The starting design is an antibody Fv that sits across the β-strands of a SpoOB alpha-helical domain-containing protein from Planococcaceae. All structures and effects on binding here are computed estimates, untested by experiment.

Target: MSKHQSLNVNEVLRFANHDFMNQLQLIKMNLDLGRLEEAKNAVEHTAEQCKTFFSINKMGLPKTIDWIHTLEWRYPSIHVKVETNIDEKINQEADNVVCDYLEGAILHIYEALDPFVDQQLSLQIYASNQQFEIEFHLIGHWSQKEHYHILKHPFIMNEEISFTQNEWHMIITKKEGI

Starting design: VH: EVQLQESGPSLVKPSQTLSLTCSVTGDSVADGGWSWIRKFPGNKLEYMGYINVAGDTHYHPSLKSRISITRDTSKNQYYLQLNSVTTEDTATYYCARRFLNYWGQGTSVTVSS VL: DIVLTQSPATLSVTPGDSVSLSCRASQSVSFLLHWYQQKSHESPRLLIKYAEYRESGIPSRFSGSGSGTDFTLSINSVETEDFGMYFCQQSKTRHRTFGGGTKLEIK

This is the structural model for those sequences.
């Protein structure tokens, strides 16, 4: 990582506890206001996040898994949502290149983000039938006009779907080959 | 601007194979993902599947025994093949970029004896 | 399979009315819900992506809201060009599924 964003165990625990406390306070607030359906929805949302946490670990890429789990804490101007459909581990040879490419993508855009616009990153991760795809979809607003570089690697390729000043959509996928 | 155009037969007999072609201009088939969607009588849409930039495919579970999506990057085209058709396969067929932001104009296919 | 149920099936309105179209998912799709318009003799057109984000070139009278299982497309002050079919579509699964549609027609 080019900038210092390293987190020690104590920092990780602090961030995770703050996130859990915010979720509990939202549930309690809705209960206190008599909003039972909103409180129930908040509980279900929290449970879904926990399932997603465990599902991300199924991808079998330790460096990339740690990168995803700490992303929102290391880059607080971006709100991160992760969805997964992971039936098998991804080949560990992909770990370093995928992680480094995704970090580079964030660094490419981060200082250009409009501080007055919500920035939403969606990561969708698919792995089955000896295939994988990682879909990167950022929606918001930024001043960056330069396209991010094309991934050049023997086993991994990417596709840029769109890049505008409000939307960046790309996919990283397994390249058939060696 | 990306443009897609479907072509193929408008009438296919039951038990035969439906074969459609999508011709793409304004983008390279090799550099993207491409999908087929169909609309049944009564306005029901079904996402049939896609081929990705690496040439890998993903199909709707109900179709996976009968469907094939392929491409020919030298002709800048991609194809739908649907085997063993029945009258239930009568629909308007669309080609589209994988994430459904560009669509062809659609081609009507009737399966009838 | 994730089933998307749209209601009402048909909505008859006068130009200038404001309307809301409902889409309900059989299980959570989080924010991965999109809205399309299809006018007679045209291909579908993307209106709203990821529940609330308007596609470029879509008029501001269209808006989307919701998350999880319950989603709404709102049209503020319907115009004559807005009549047609409206479909929701989820992208949580790779094979994607569409709702059955809502027909917006002139009263």
């Amino acid at each position: 990582m080019s900038k210092h964003q390293s987190l020690n165990v104590n920092e990780v625990l602090r961030f995770a506890n703050h996130d859990f406390m915010n979720q509990l306070q939202l549930i309690k607030m809705n209960l206190d206001l008599g909003r039972l359906e909103e409180a129930k929805n908040a509980v279900e949302h929290t449970a879904e996040q926990c399932k997603t946490f465990f599902s991300i670990n199924k991808m079998g890429l330790p460096k990339t898994i740690d990168w995803i789990h700490t992303l929102e804490w290391r880059y607080p101007s971006i709100h991160v949502k992760v969805e997964t459909n992971i039936d098998e581990k991804i080949n560990q040879e992909a770990d370093n290149v995928v992680c480094d490419y995704l970090e580079g993508a964030i660094l490419h855009i981060y200082e250009a983000l409009d501080p007055f616009v919500d920035q939403q990153l969606s990561l969708q991760i698919y792995a089955s039938n000896q295939q994988f795809e990682i879909e990167f979809h950022l929606i918001g607003h930024w001043s960056q006009k330069e396209h991010y570089h094309i991934l050049k690697h023997p086993f991994i390729m990417n596709e840029e779907i769109s890049f505008t000043q409000n939307e960046w959509h790309m996919i990283i996928t397994k390249k058939e080959g060696i | 601007e990306v443009q897609l155009q479907e072509s193929g037969p408008s009438l296919v007999k039951p038990s035969q194979t439906l074969s459609l072609t999508c011709s793409v201009t304004g983008d390279s088939v090799a550099d993207g993902g491409w999908s087929w969607i169909r609309k049944f009588p009564g306005n029901k849409l079904e996402y049939m599947g896609y081929i990705n930039v690496a040439g890998d495919t993903h199909y709707h579970p109900s179709l996976k025994s009968r469907i094939s999506i392929t491409r020919d990057t030298s002709k800048n085209q991609y194809y739908l093949q649907l085997n063993s058709v029945t009258t239930e396969d009568t629909a308007t067929y669309y080609c589209a970029r994988r994430f459904l932001n560009y669509w062809g104009q659609g081609t009507s296919v009737t399966v009838s004896s | 399979d994730i089933v998307l149920t749209q209601s009402p099936a048909t909505l008859s309105v006068t130009p200038g009315d404001s309307v809301s179209l409902s889409c309900r998912a059989s299980q959570s799709v989080s924010f991965l819900l999109h809205w399309y318009q299809q006018k007679s003799h045209e291909s579908p057109r993307l209106l709203i992506k990821y529940a609330e984000y308007r596609e470029s070139g879509i008029p501001s009278r269209f808006s989307g809201s919701g998350s999880g299982t319950d989603f709404t497309l709102s049209i503020n002050s319907v115009e004559t060009e807005d009549f047609g079919m409206y479909f929701c579509q989820q992208s949580k699964t790779r094979h994607r599924t569409f709702g059955g549609g809502t027909k917006l027609e002139i009263k």

H: and L: mark the antibody's heavy and light chains, each numbered sequentially, and residues without a prefix belong to the target. The heavy chain faces two glutamates, with H:Y50, H:N52 and H:R98 bonding to E133, and H:R97 and the H:G33 backbone to E159. The light chain reaches E83, Q124, H137 and their neighbors. Each step changes the template, meaning the best design so far.

Q: Are H:N52Y and L:Y50S together predicted to strengthen or weaken binding?

A: To weaken it greatly, leaving no reliable pose. In the template, H:N52 hydrogen-bonds to E133, while L:Y50 bonds to H137 and rests against I139. Tyrosine may crowd the first site and serine may fall short at the second.

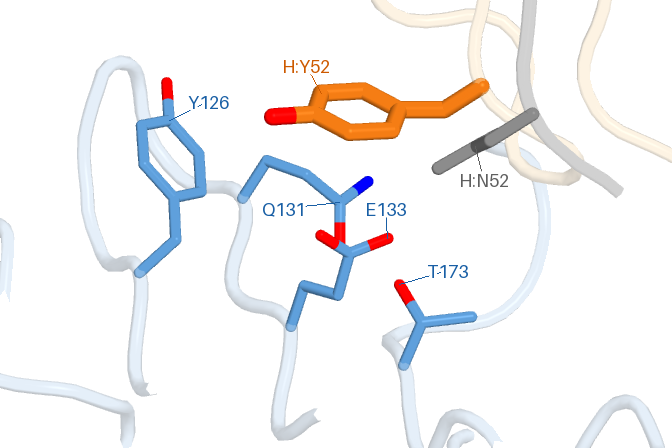
H:N52Y near Y126, Q131, E133 and T173, with the old side chain gray, the new one orange and target residues blue. These views use one predicted model apiece and draw its polar contacts as dashes; some don't hold up in repeat predictions, and the text doesn't count them.

Q: Up, down, or flat: predicted binding after H:R97Y and L:S91V?

A: Flat, so the template stays. Tyrosine gives up H:R97's salt bridge to E159, suggesting that this bridge is dispensable. L:V91 keeps the hydrogen bond to Q124, which comes from its backbone.

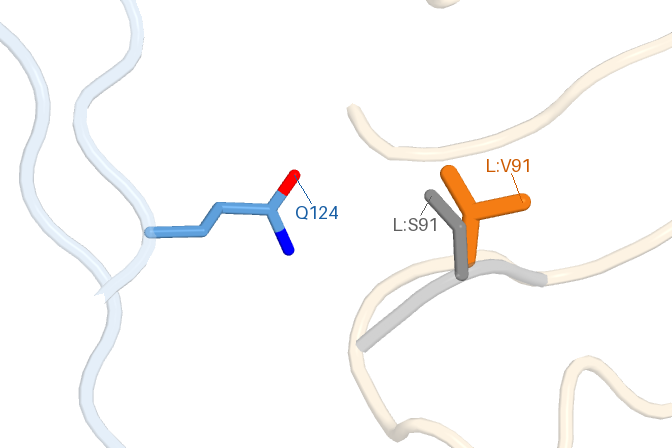
L:S91V beside Q124.

Q: Which way does modeled binding move with H:V53T, L:S30A and L:S91E?

A: Sharply downward, with no dependable pose. Threonine adds polarity where H:V53 lies against M157 and E159, and alanine lacks L:S30's hydroxyl for bonding to E83. Glutamate brings negative charge beside Q124, on an already acidic face. Any of these could be responsible.

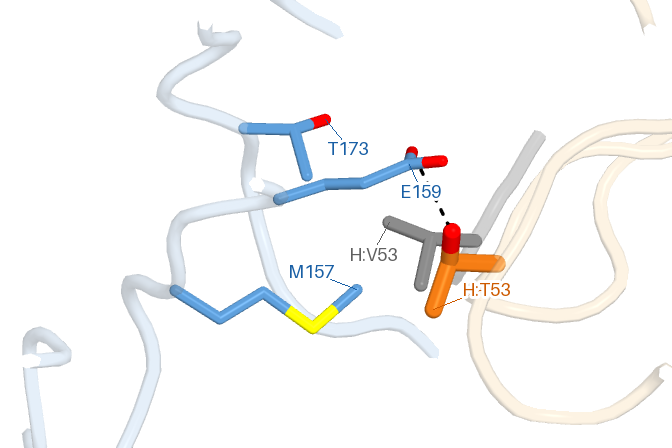
H:V53T with M157, E159 and T173.

Q: Should we expect stronger or weaker binding from H:G33R, H:F99Y and L:S91Q?

A: Much weaker, and the model cannot settle on a placement. All three add bulk at contact points: H:G33 and L:S91 bond through their backbones to E159 and Q124, and H:F99 nestles against E135, I161, H169 and I171. Crowding is a plausible cause.

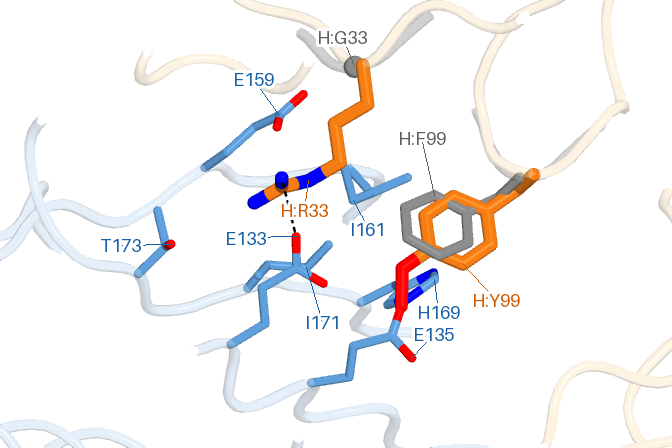
H:F99Y and H:G33R among E133, E135, E159, I161, H169, I171 and T173.

Q: Does predicted binding rise, fall or hold after H:Y50Q and H:R98K?

A: It falls steeply, and the pose becomes uncertain. Both changes alter partners of E133. Glutamine is shorter than tyrosine, and lysine keeps the charge but lacks arginine's broad, hydrogen-bonding guanidinium group, so charge alone may not suffice.

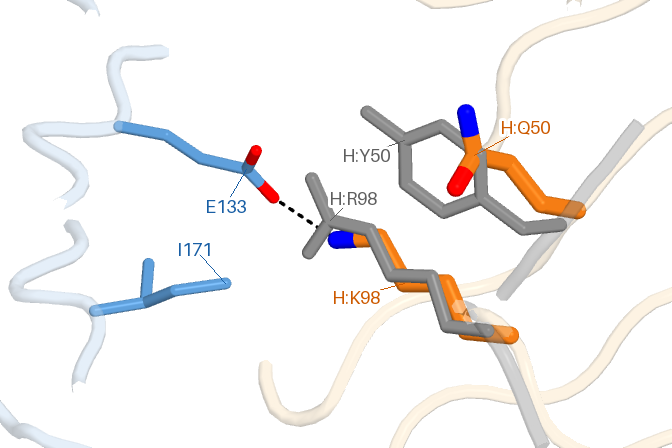
H:R98K and H:Y50Q with E133 and I171.

Q: In which direction do H:G32R and H:F99T shift computed binding?

A: Upward, and both enter the template. In CDR-H1, glycine only grazes E159, whereas H:R32 lies against it and bonds to the E160 backbone. In CDR-H3, threonine keeps only I161 from phenylalanine's contacts, and neighboring H:R98 now reaches I171, perhaps using the vacated space. The variant wins despite losing the H:R97–E159 bridge and the L:Y50–H137 hydrogen bond.

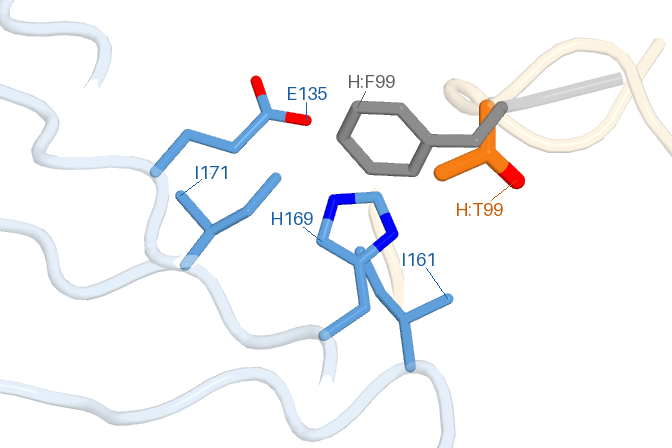
H:F99T with E135, I161, H169 and I171.

Q: Is H:R32G with H:H58N predicted to strengthen or weaken binding?

A: To strengthen it, and both are carried forward. Restoring glycine removes H:R32's contacts, but H:R97 takes over the bond to the E160 backbone, and H:R98 now bridges E159 as well as E133. H:Y50's bond to E133 and L:R94's to S128 disappear. Neither residue at H:58 steadily touches the target, so any effect there is presumably indirect.

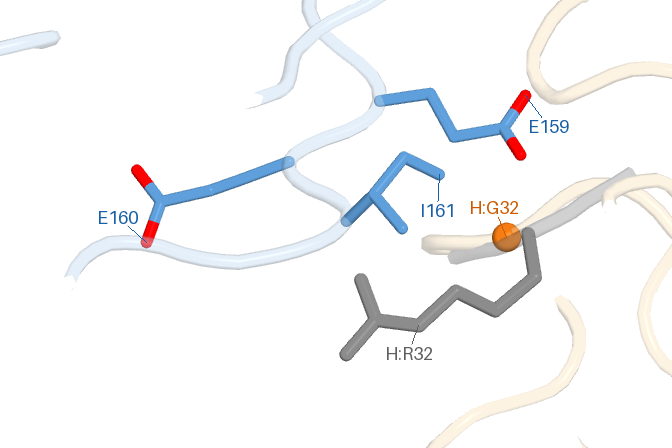
H:R32G beside E159, E160 and I161.

Q: Up, down, or flat: modeled binding after H:D56G and L:R96L?

A: Flat, and neither is kept. Glycine surrenders most of H:D56's contact with Q131, while L:96 has no steady contact before or after. The E159 salt bridge passes from H:R98 to H:R97.

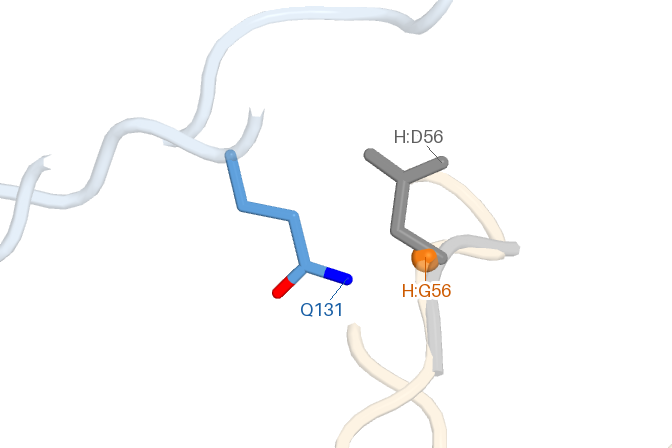
H:D56G beside Q131.

Q: Where does predicted binding go with H:G33R and L:K92R?

A: Far down, without a credible pose. L:K92 only brushes E83, N85 and Y126, and arginine preserves its charge. Suspicion falls more on H:G33R, which again puts a long side chain where the backbone approaches E159, though it is never tested alone.

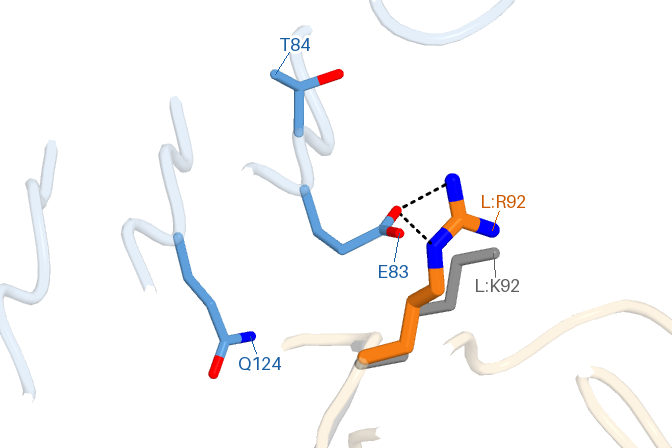
L:K92R near E83, T84 and Q124.

Q: Are H:R98W and L:R94N expected to tighten or loosen binding?

A: To loosen it severely, with no trustworthy placement. In the template, H:R98 bridges E133 and E159, and L:R94 bridges E133 and E135 while leaning on Y126. Two neutral replacements probably leave this acidic cluster short of positive partners.

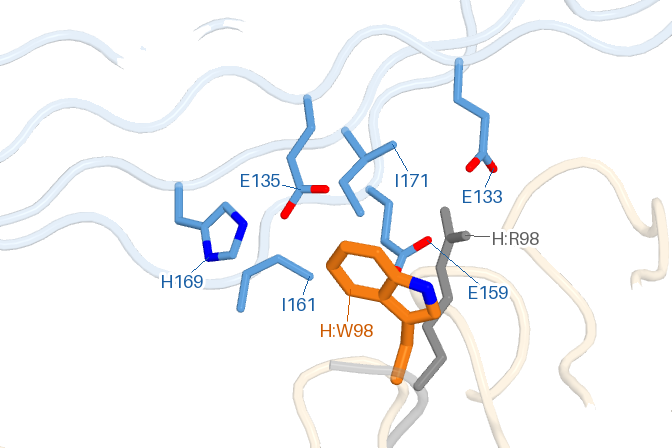
H:R98W, laid onto the earlier design's pose, with E133, E135, E159, I161, H169 and I171.

Q: Higher, lower or level: predicted binding after H:D56L and H:T99F?

A: Lower. Leucine touches E176 as well as Q131, and phenylalanine recovers its contacts with E135, H169 and I171. However, H:R98 loses its bridge to E159 and H:R97 its bond to E160. More packing need not be better, and the ring may hinder the neighboring arginines, although leucine could share the blame.

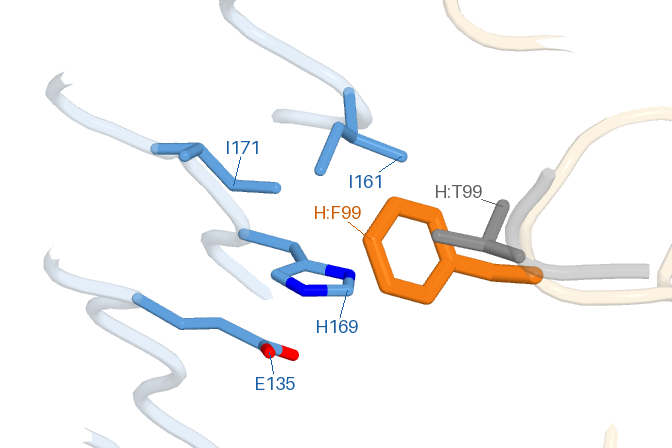
H:T99F with E135, I161, H169 and I171.

Q: How does computed binding respond to H:D56G and L:T93I?

A: It barely moves, and the template stands. H:G56 only skims Q131 and E176, and isoleucine at L:93 grazes N85 just as threonine does. New salt bridges from H:R97 to E159 and L:K92 to E83 bring no net gain.

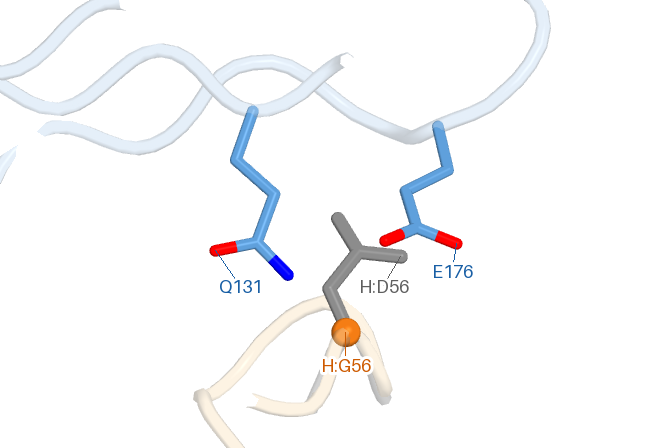
H:D56G with Q131 and E176.

Q: Do H:G32N and H:R98Y strengthen or weaken predicted binding?

A: They weaken it greatly, and no convincing pose emerges. Tyrosine cannot replace H:R98's salt bridges to E133 and E159. Since H:32 accommodates even arginine, the lost charge seems a likelier cause than the asparagine.

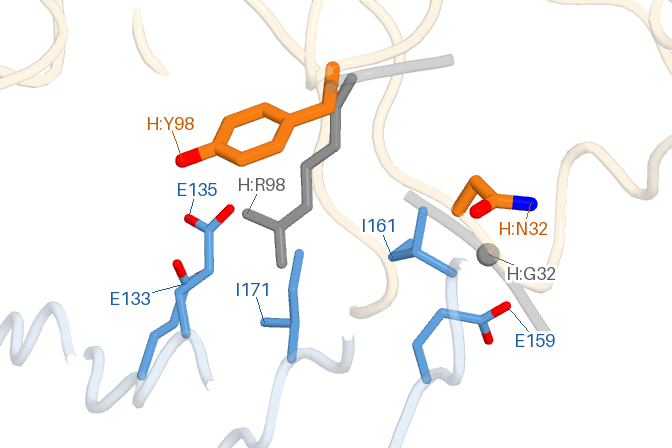
H:R98Y and H:G32N among E133, E135, E159, I161 and I171.

Q: Up, down, or flat: expected binding after H:G32R, H:D56G and L:R96L?

A: Flat, so none is adopted. The latter two are already neutral as a pair, which suggests that H:G32R adds little here. It regains its contacts with E159 and the E160 backbone, but H:R97 loses its E160 bond and H:R98 its E159 bridge, as though the arginines compete for the same partners.

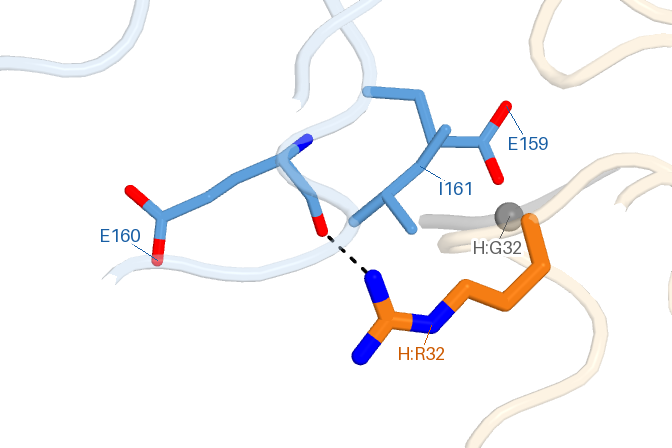
H:G32R beside E159, E160 and I161.

Q: Which direction does modeled binding take with H:Y50V, H:N52H and L:S30T?

A: Steeply downward. H:H52 still bonds to E133, L:T30 still bonds to E83, and H:V50 loses only a faint contact with E133. H:R98's bridge to E159 goes, but so it does in neutral steps. The contacts do not explain a drop this large.

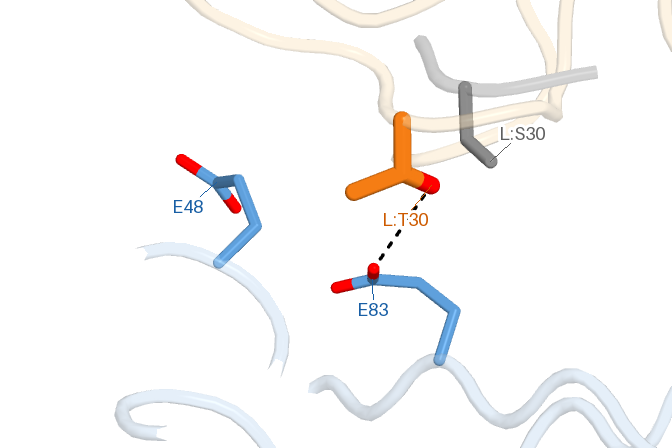
L:S30T with E48 and E83.

Q: Are H:D56G, H:N101D and L:F31W predicted to strengthen or weaken binding?

A: To strengthen it, and all three join the template. In CDR-L1, tryptophan's larger ring keeps phenylalanine's contacts with K81, E83 and S122 and adds V82. H:G56 hardly touches Q131, and H:101 only brushes I161 before and after. The H:V53 backbone gains a bond to E159, while H:R97 loses its bond to E160. With H:D56G present in several neutral steps, tryptophan is an appealing explanation, but H:N101D may also contribute.

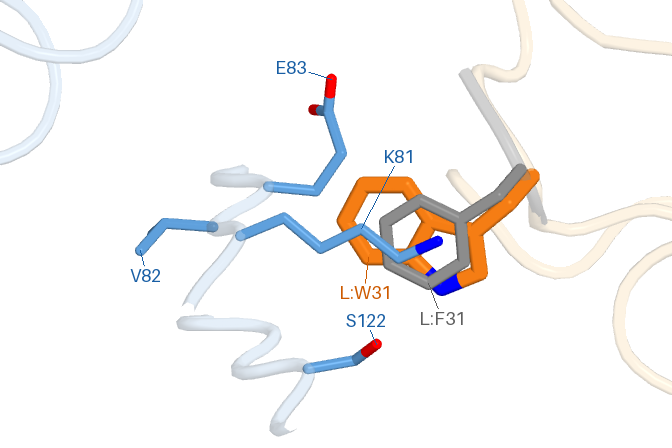
L:F31W against K81, V82, E83 and S122.

This design is the best overall. It carries H:D56G, H:H58N, H:F99T, H:N101D and L:F31W, has a confidently modeled interface, and is predicted to bind far better than the start.

Final design: VH: EVQLQESGPSLVKPSQTLSLTCSVTGDSVADGGWSWIRKFPGNKLEYMGYINVAGGTNYHPSLKSRISITRDTSKNQYYLQLNSVTTEDTATYYCARRTLDYWGQGTSVTVSS VL: DIVLTQSPATLSVTPGDSVSLSCRASQSVSWLLHWYQQKSHESPRLLIKYAEYRESGIPSRFSGSGSGTDFTLSINSVETEDFGMYFCQQSKTRHRTFGGGTKLEIK

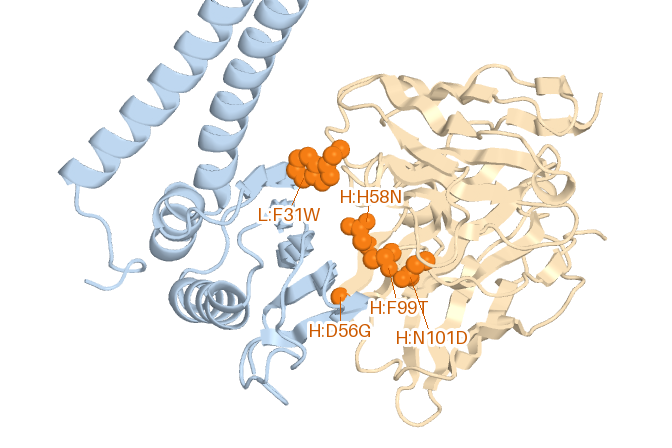
The final complex, with the target pale blue, the antibody pale orange and side chains that differ from the start as orange spheres.

The predictions favor a binder that meets this target's glutamates with well-placed positive charges and hydrogen-bond donors. At the center, H:R98 spans E133 and E159, supported at E133 by L:R94, H:Y50 and H:N52. Along E159, they favor glycine at H:33 and a compact, nonpolar valine at H:53. Beside I161, small H:T99 appears preferable to an aromatic ring.

On the light chain, the favored arrangement places a broad aromatic at L:31 over K81 to E83, a small hydroxyl at L:30 for E83, and a compact residue at L:91 bonding to Q124 through its backbone. L:Y50 and L:Y53 cover H137, H169 and I139, and L:K49 pairs with E167.

H:32, H:56, L:93 and L:96 look comparatively forgiving. The changes to avoid are replacing H:R98, putting bulk at H:33, placing long polar side chains at L:91, and disturbing the other partners of E133. Each accompanies large predicted losses, though always in combination with other changes.